Shaping a minibinder against the ribonuclease P protein component

A tyrosine sits on a helix of the ribonuclease P protein component from Phycisphaerae, beside hydrophobic strand residues and amid several arginines. This site was the target of a 68-residue helical minibinder. All structures and outcomes described here were computed from models of the interface, and none was measured.

Target sequence: MTSRFGPQQRLRNRAAFDAVYANRRSRRVGPLLVFVRRSQPSVCPRLGLSLPKRVGNAVTRNRVRRCLREAFRLQQQEWPTGVDVVVNVRPHQPLAMMEYAEFLREARLALLRQPS

Starting binder: QPAFERYAAKTGKSAEEIAREVAEDYGPIFRAFNGGSGSPADILRARENPDSEATREFFALVLEPELQ

Predicted structure:
Amino acid sequence: MTSRFGPQQRLRNRAAFDAVYANRRSRRVGPLLVFVRRSQPSVCPRLGLSLPKRVGNAVTRNRVRRCLREAFRLQQQEWPTGVDVVVNVRPHQPLAMMEYAEFLREARLALLRQPS
Amino acid sequence: QPAFERYAAKTGKSAEEIAREVAEDYGPIFRAFNGGSGSPADILRARENPDSEATREFFALVLEPELQ
């Protein structure tokens, strides 16, 4: 079974980000501020990333984005369907992909206590 | 706003500098919590309004982690 992370798994527009933020369910895990919002249950989980310039230069920010997308992709089936996730990244020394994956798992468990 | 003032005291940054950074880093979050544009001017105005629970929650969320 292969995890996929394509355009349908990305939050792409300002309105989608705004809806998640306005739900005001969030958790800080290490350098990540993670927001969630439940949407329609039949929709796959979606991820939006926000990396301000203070996180680092463009090369650094792109590396962190790739790590976060891969970390989410690998655990995507553990996230409920019908959830939108926004990760705002705070300034930090960049981590290994698996460290981001553990932070995302921690946020999921704290914010989305229902297994389904 | 308590989190704003504590952050300013810890960092030594001016309110204008903090507002520019917050707008750049968290403007969309500010807007979702408080309305408006999330501009530096909006953030400075929000700093001066003690009565908004949404504004207090916003500043605590984005600035209090920087105080630890």

Each design was made from the best one so far, called the current lead. The first introduced A54L in binder helix 4, where alanine only grazed target R24. Predicted binding was essentially unchanged, and alanine stayed. Leucine did rest against R24, but that contact apparently added little.

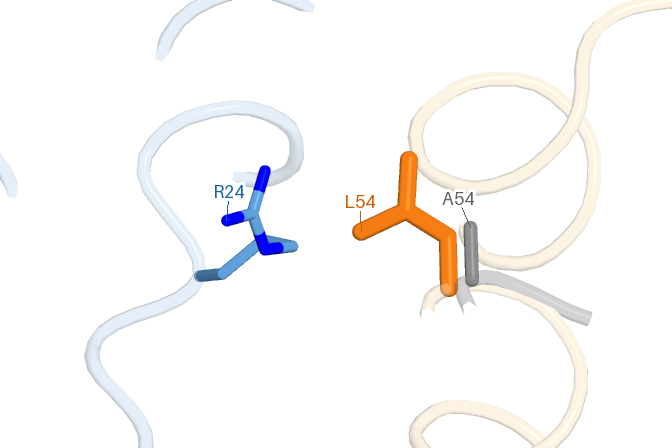
A54L beside target R24, with the old side chain in gray, the new one in orange and the target in blue. Throughout, dashed lines are the polar contacts of just the one model drawn; the text goes by what most predictions agree on, which may be fewer bonds.

The next design paired D25E with E57K. Binder D25, in helix 2, had touched target P52 and formed a salt bridge with R54, while binder E57, in helix 4, had bridged to target R24. The pair was predicted to diminish binding and was dropped. No reliable pose emerged. Lysine may have repelled R24, but the two effects could not be separated.

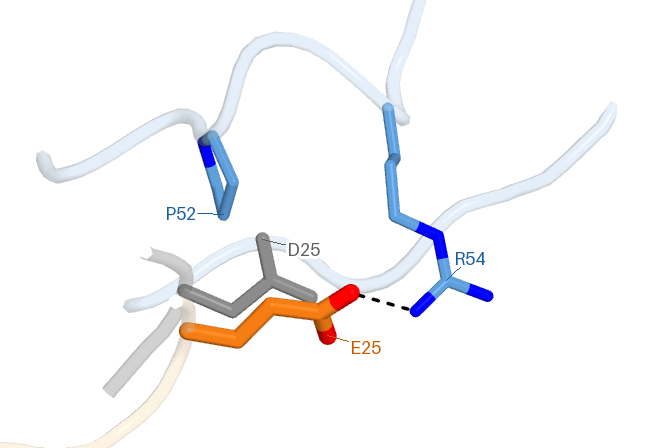
D25E with target P52 and R54.

D25E was then combined with I29L, at a helix 2 position that lay against target Y21, F35 and N88. Predicted binding was greatly reduced, so neither was kept. The binder could not be placed with confidence. Both substitutions preserved chemical character, which suggests that length or branching mattered at one or both positions.

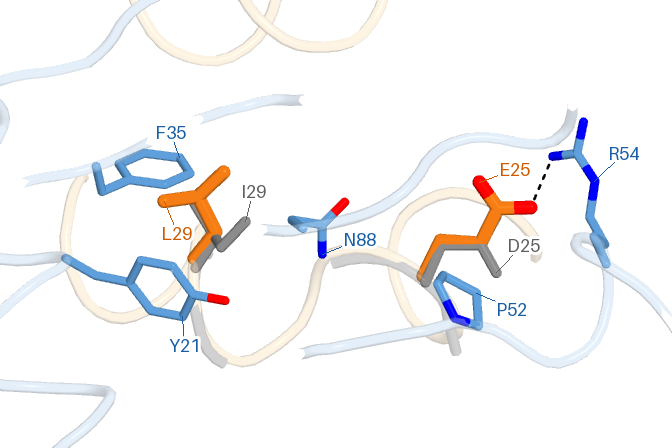
D25E and I29L with target Y21, F35, P52, R54 and N88.

R47A removed a helix 3 arginine that had no lasting contact with the target. It was predicted to boost binding, and this design became the current lead. Alanine made no lasting contact either. Losing a positive charge may have eased long-range repulsion from the arginine-rich target.

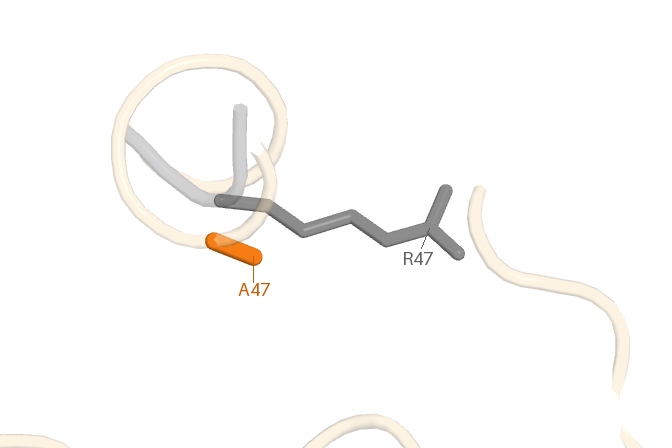
R47A, with no target residue near enough to show.

In helix 2, P28I replaced a proline that leaned on target Y21. Predicted binding was reduced, and proline was retained. Isoleucine still met Y21, and binder F33 now touched it too, so the contacts did not explain the loss. The added bulk may have been awkward here.

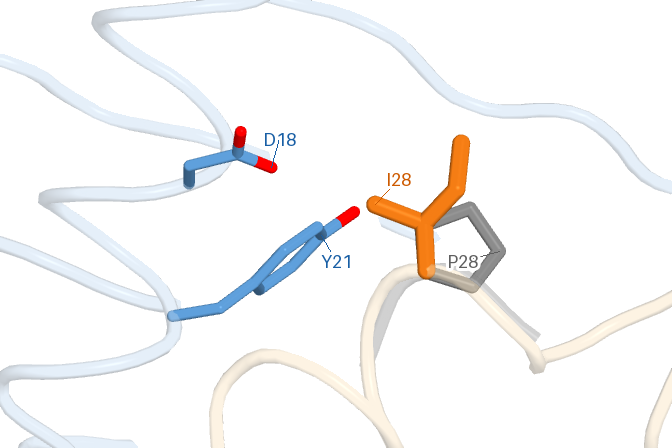
P28I with target D18 and Y21.

I29H put histidine where the binder's isoleucine met target Y21, F35 and N88. This was predicted to diminish binding sharply and was discarded. The model gave no dependable pose. A flat, polar ring was probably a poor match for this largely hydrophobic patch.

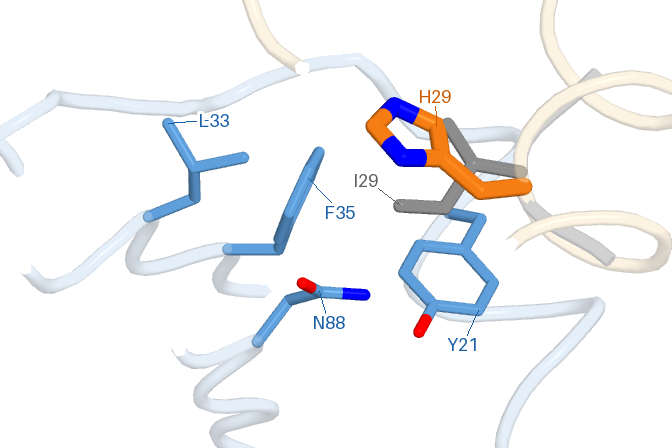
I29H with target Y21, L33, F35 and N88.

P65D changed a helix 4 proline lying against target R28 and R90. Predicted binding held about level, leaving the current lead in place. The packing gave way to a backbone hydrogen bond with R28, and binder E21 gained contact with target R54. These changes may have offset one another.

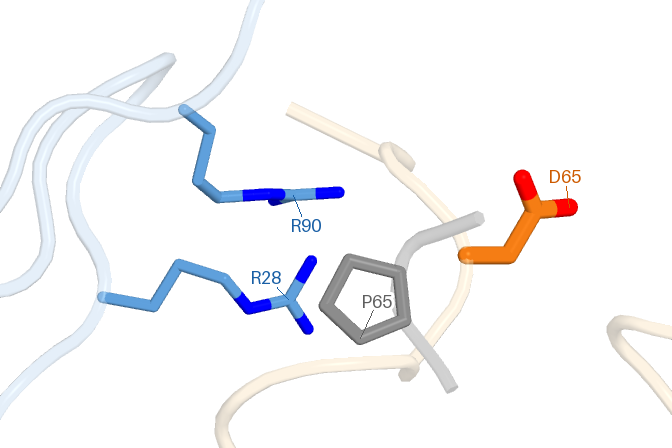
P65D with target R28 and R90.

A32E lengthened a helix 2 alanine nestled against target Y21 and A22. Predicted binding was much reduced, and alanine stayed. Glutamate touched target Y21 and D18, bringing like charges together. Crowding and repulsion probably both contributed, since even a positively charged target has acidic spots.

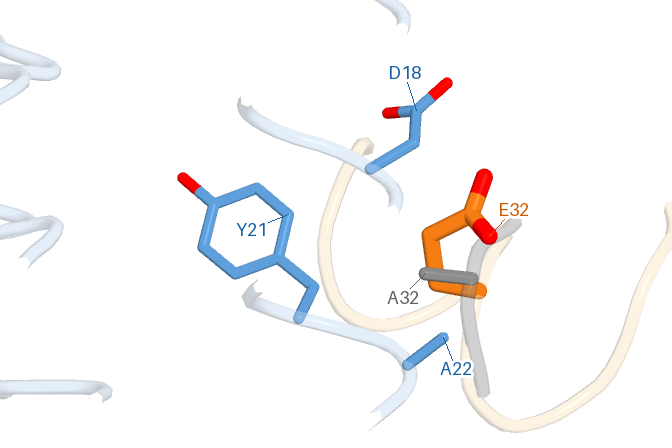
A32E with target D18, Y21 and A22.

A9E and L61A came together. Binder A9, in helix 1, had no steady target partner, whereas L61, in helix 4, rested on target L33 and F35. Predicted binding was improved, and both joined R47A in the current lead. The new alanine only brushed target S26 and L33, and E9 found no steady partner. Meanwhile target R90 gained packing and a salt bridge from binder D25, and a hydrogen bond from binder Y26. The smaller side chain may have let the binder settle differently, or the added charge may have helped, but neither was tested alone.

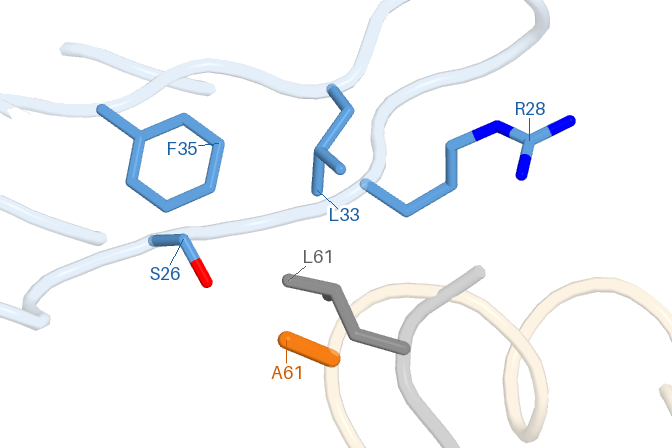
L61A with target S26, R28, L33 and F35.

I29M exchanged the binder isoleucine facing target Y21, F35 and N88 for an unbranched side chain. It was predicted to diminish binding greatly and was set aside. Methionine reached the same residues, but binder D25 and Y26 no longer packed against target R90, and the D25 salt bridge to it disappeared. Isoleucine's compact, branched shape may have held helix 2 in position for those interactions.

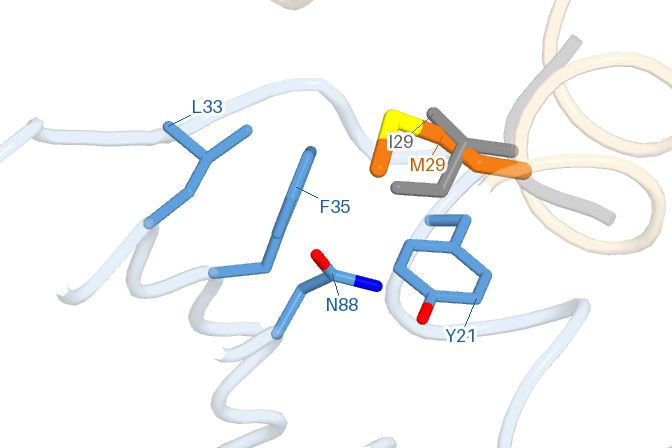
I29M with target Y21, L33, F35 and N88.

D25Q and F33L both altered helix 2. Binder D25 had salt bridges to target R54 and R90 and a backbone hydrogen bond with N88, while binder F33 lay against target Y21, R24 and F35. Predicted binding was sharply reduced, and the pair was dropped. Glutamine touched target P52 and hydrogen-bonded to N88 and the V89 backbone, but the salt bridges were gone. Leucine kept only R24. Binder Y26 lost its packing against R90, and binder E66 switched its salt bridge from target R28 to R90. The lost charge, the lost aromatic packing or both could have been responsible.

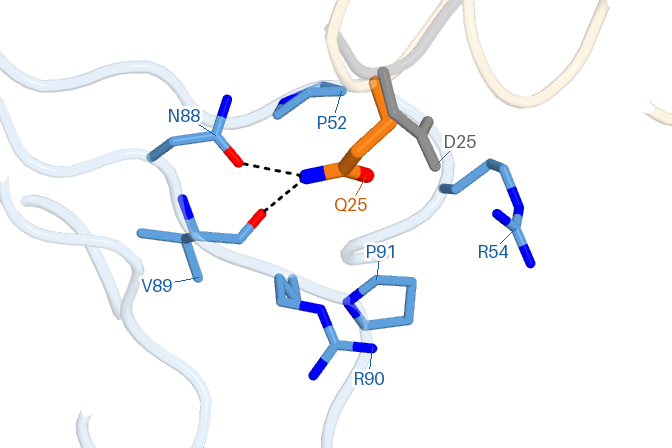
D25Q with target P52, R54, N88, V89 and R90.

Another design joined A32Y, at the alanine against target Y21 and A22, with E57D, at the glutamate bridging to target R24. Together they were predicted to diminish binding greatly, and neither was kept. No trustworthy pose was found. Tyrosine was plausibly too large, though the shorter aspartate may also have fallen short of R24.

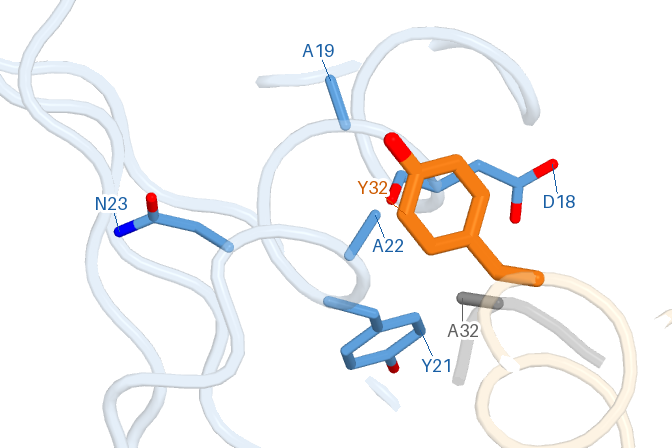
A32Y laid onto the earlier design's pose, near target D18, Y21 and A22.

P2S changed a loop proline near the binder's N terminus that had no regular target contact. Predicted binding was about the same, so proline remained. Serine likewise found no partner, which probably explains its lack of effect.

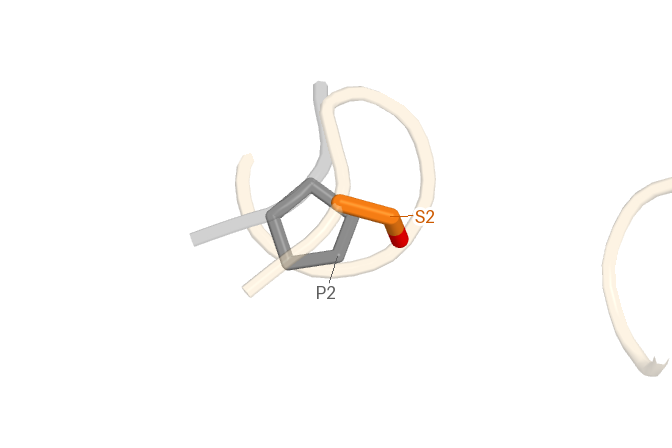
P2S, with no target residue near enough to show.

P65D was tried again on the current lead, where the proline rested on target R28 alone. Predicted binding was greatly reduced, and proline stayed. Aspartate made no stable contact, and binder D25 lost its hold on target R90 and its backbone hydrogen bond with N88. The arrangement reached with A9E and L61A apparently depended more on this proline, so a substitution tolerated in one background can be costly in another.

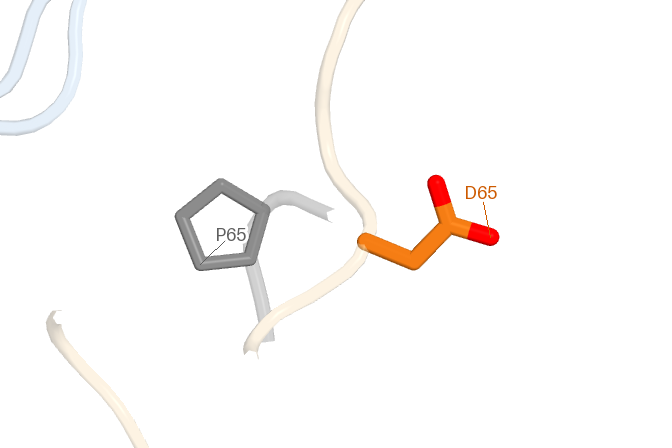
P65D with the old binder laid onto the new pose and no target residue near enough to show.

R20E reversed the charge of a helix 2 residue with no persistent target contact. The reversal was predicted to boost binding and was carried into the current lead. Glutamate gained no persistent contact, so the likeliest reason was a better overall charge match with the basic target.

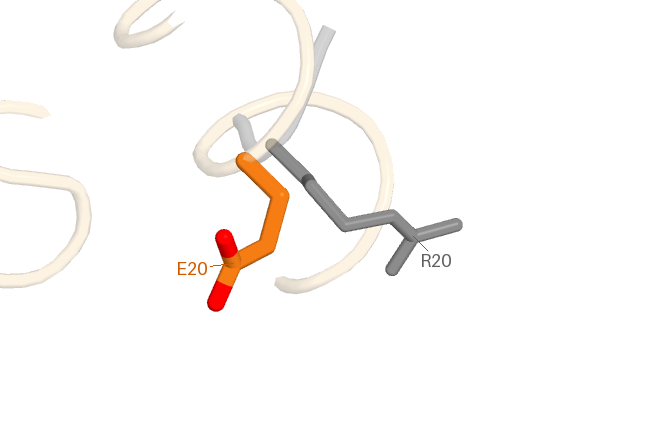
R20E, with no target residue near enough to show.

S52N altered a binder loop serine that had no steady partner on the target. Predicted binding was reduced, and serine was retained. Asparagine had no such partner either, although binder F33 gained a backbone hydrogen bond with target R24. The contacts left this result unexplained.

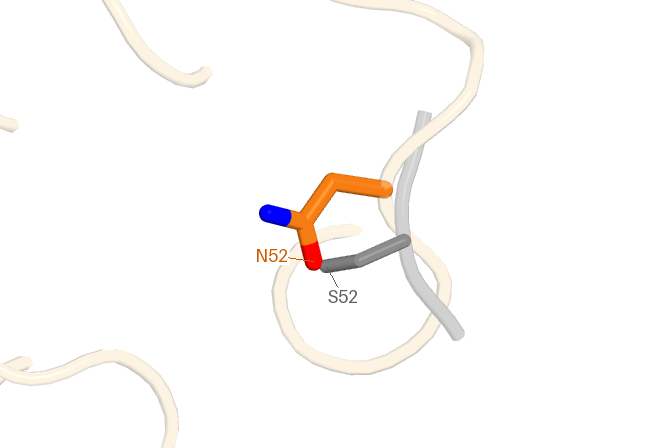
S52N, with no target residue near enough to show.

P28A replaced the helix 2 proline, which by now only skimmed target D18 and Y21. With predicted binding essentially unchanged, the current lead stood. Alanine lightly touched Y21. Taken with P28I, this suggests that small size mattered more here than the proline ring.

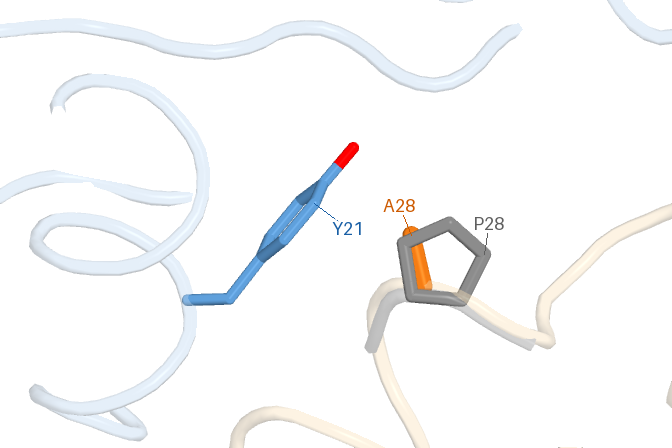
P28A with target Y21.

A32V added two methyl groups to the binder alanine facing target Y21 and A22. It was predicted to diminish binding and was not kept. Valine held both contacts and reached target D18, while binder F33 lost its packing against Y21 and gained a backbone hydrogen bond with target R24. Even modest bulk seemed to disturb the close fit.

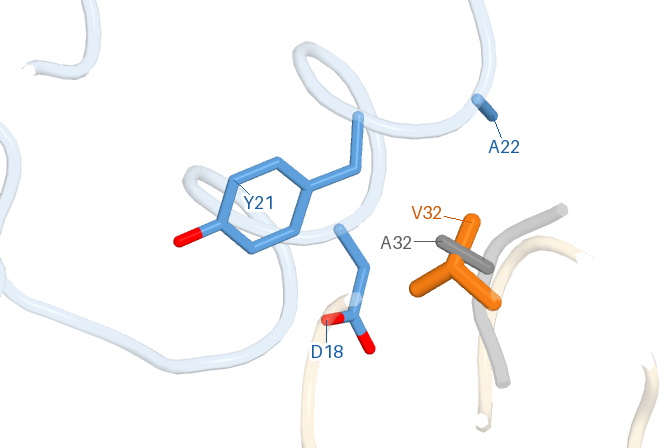
A32V with target D18, Y21 and A22.

I29M was revisited with R20E present, at an isoleucine now resting on target Y21 and F35. Predicted binding was again much reduced, and isoleucine stayed. Methionine touched both residues and target N88, yet binder D25 once more lost its packing and salt bridge with target R90. The repeat supported a link between side-chain shape here and the neighboring salt bridge.

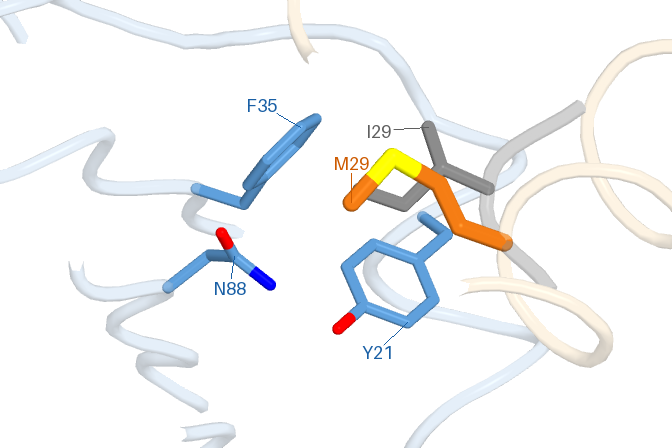
I29M with target Y21, F35 and N88.

The best design overall carried A9E, R20E, R47A and L61A. Its predicted binding was greatly improved over the start, and its interface was modelled with confidence.

Final binder: QPAFERYAEKTGKSAEEIAEEVAEDYGPIFRAFNGGSGSPADILRAAENPDSEATREFFAAVLEPELQ

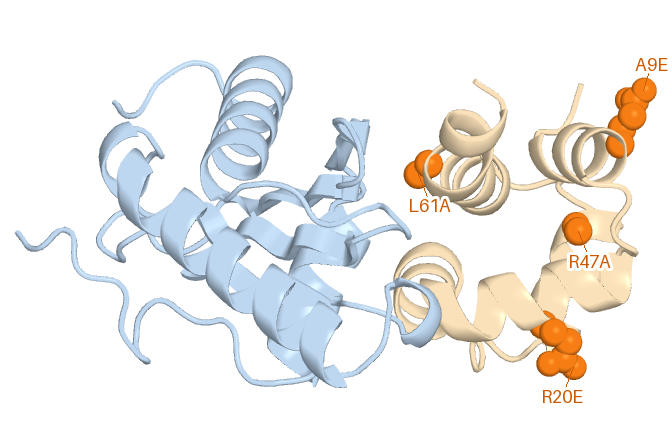
The whole final complex, with the target in pale blue, the binder in pale orange and side chains that differ from the start as orange spheres.

The predictions favor an interface carried by binder helix 2. They favor isoleucine at 29 against target Y21 and F35, and a residue as small as alanine at 32 against target Y21 and A22. Aspartate at 25, bridging target R54 and R90, and phenylalanine at 33, against target Y21, R24 and F35, also appear preferred, although both were changed only in pairs. The same caution applies to glutamate at binder 57, opposite target R24. Binder Y26 against target R90 and binder R31 against target D18 contribute modelled contacts but were never varied.

Around this core, the predictions favor a small residue at binder 28, proline at 65 against target R28, and less positive charge at positions outside the contact surface. They disfavor histidine or methionine at 29, added bulk at 28 or 32, an acid beside target D18, and substitutions that separate binder D25 from target R90.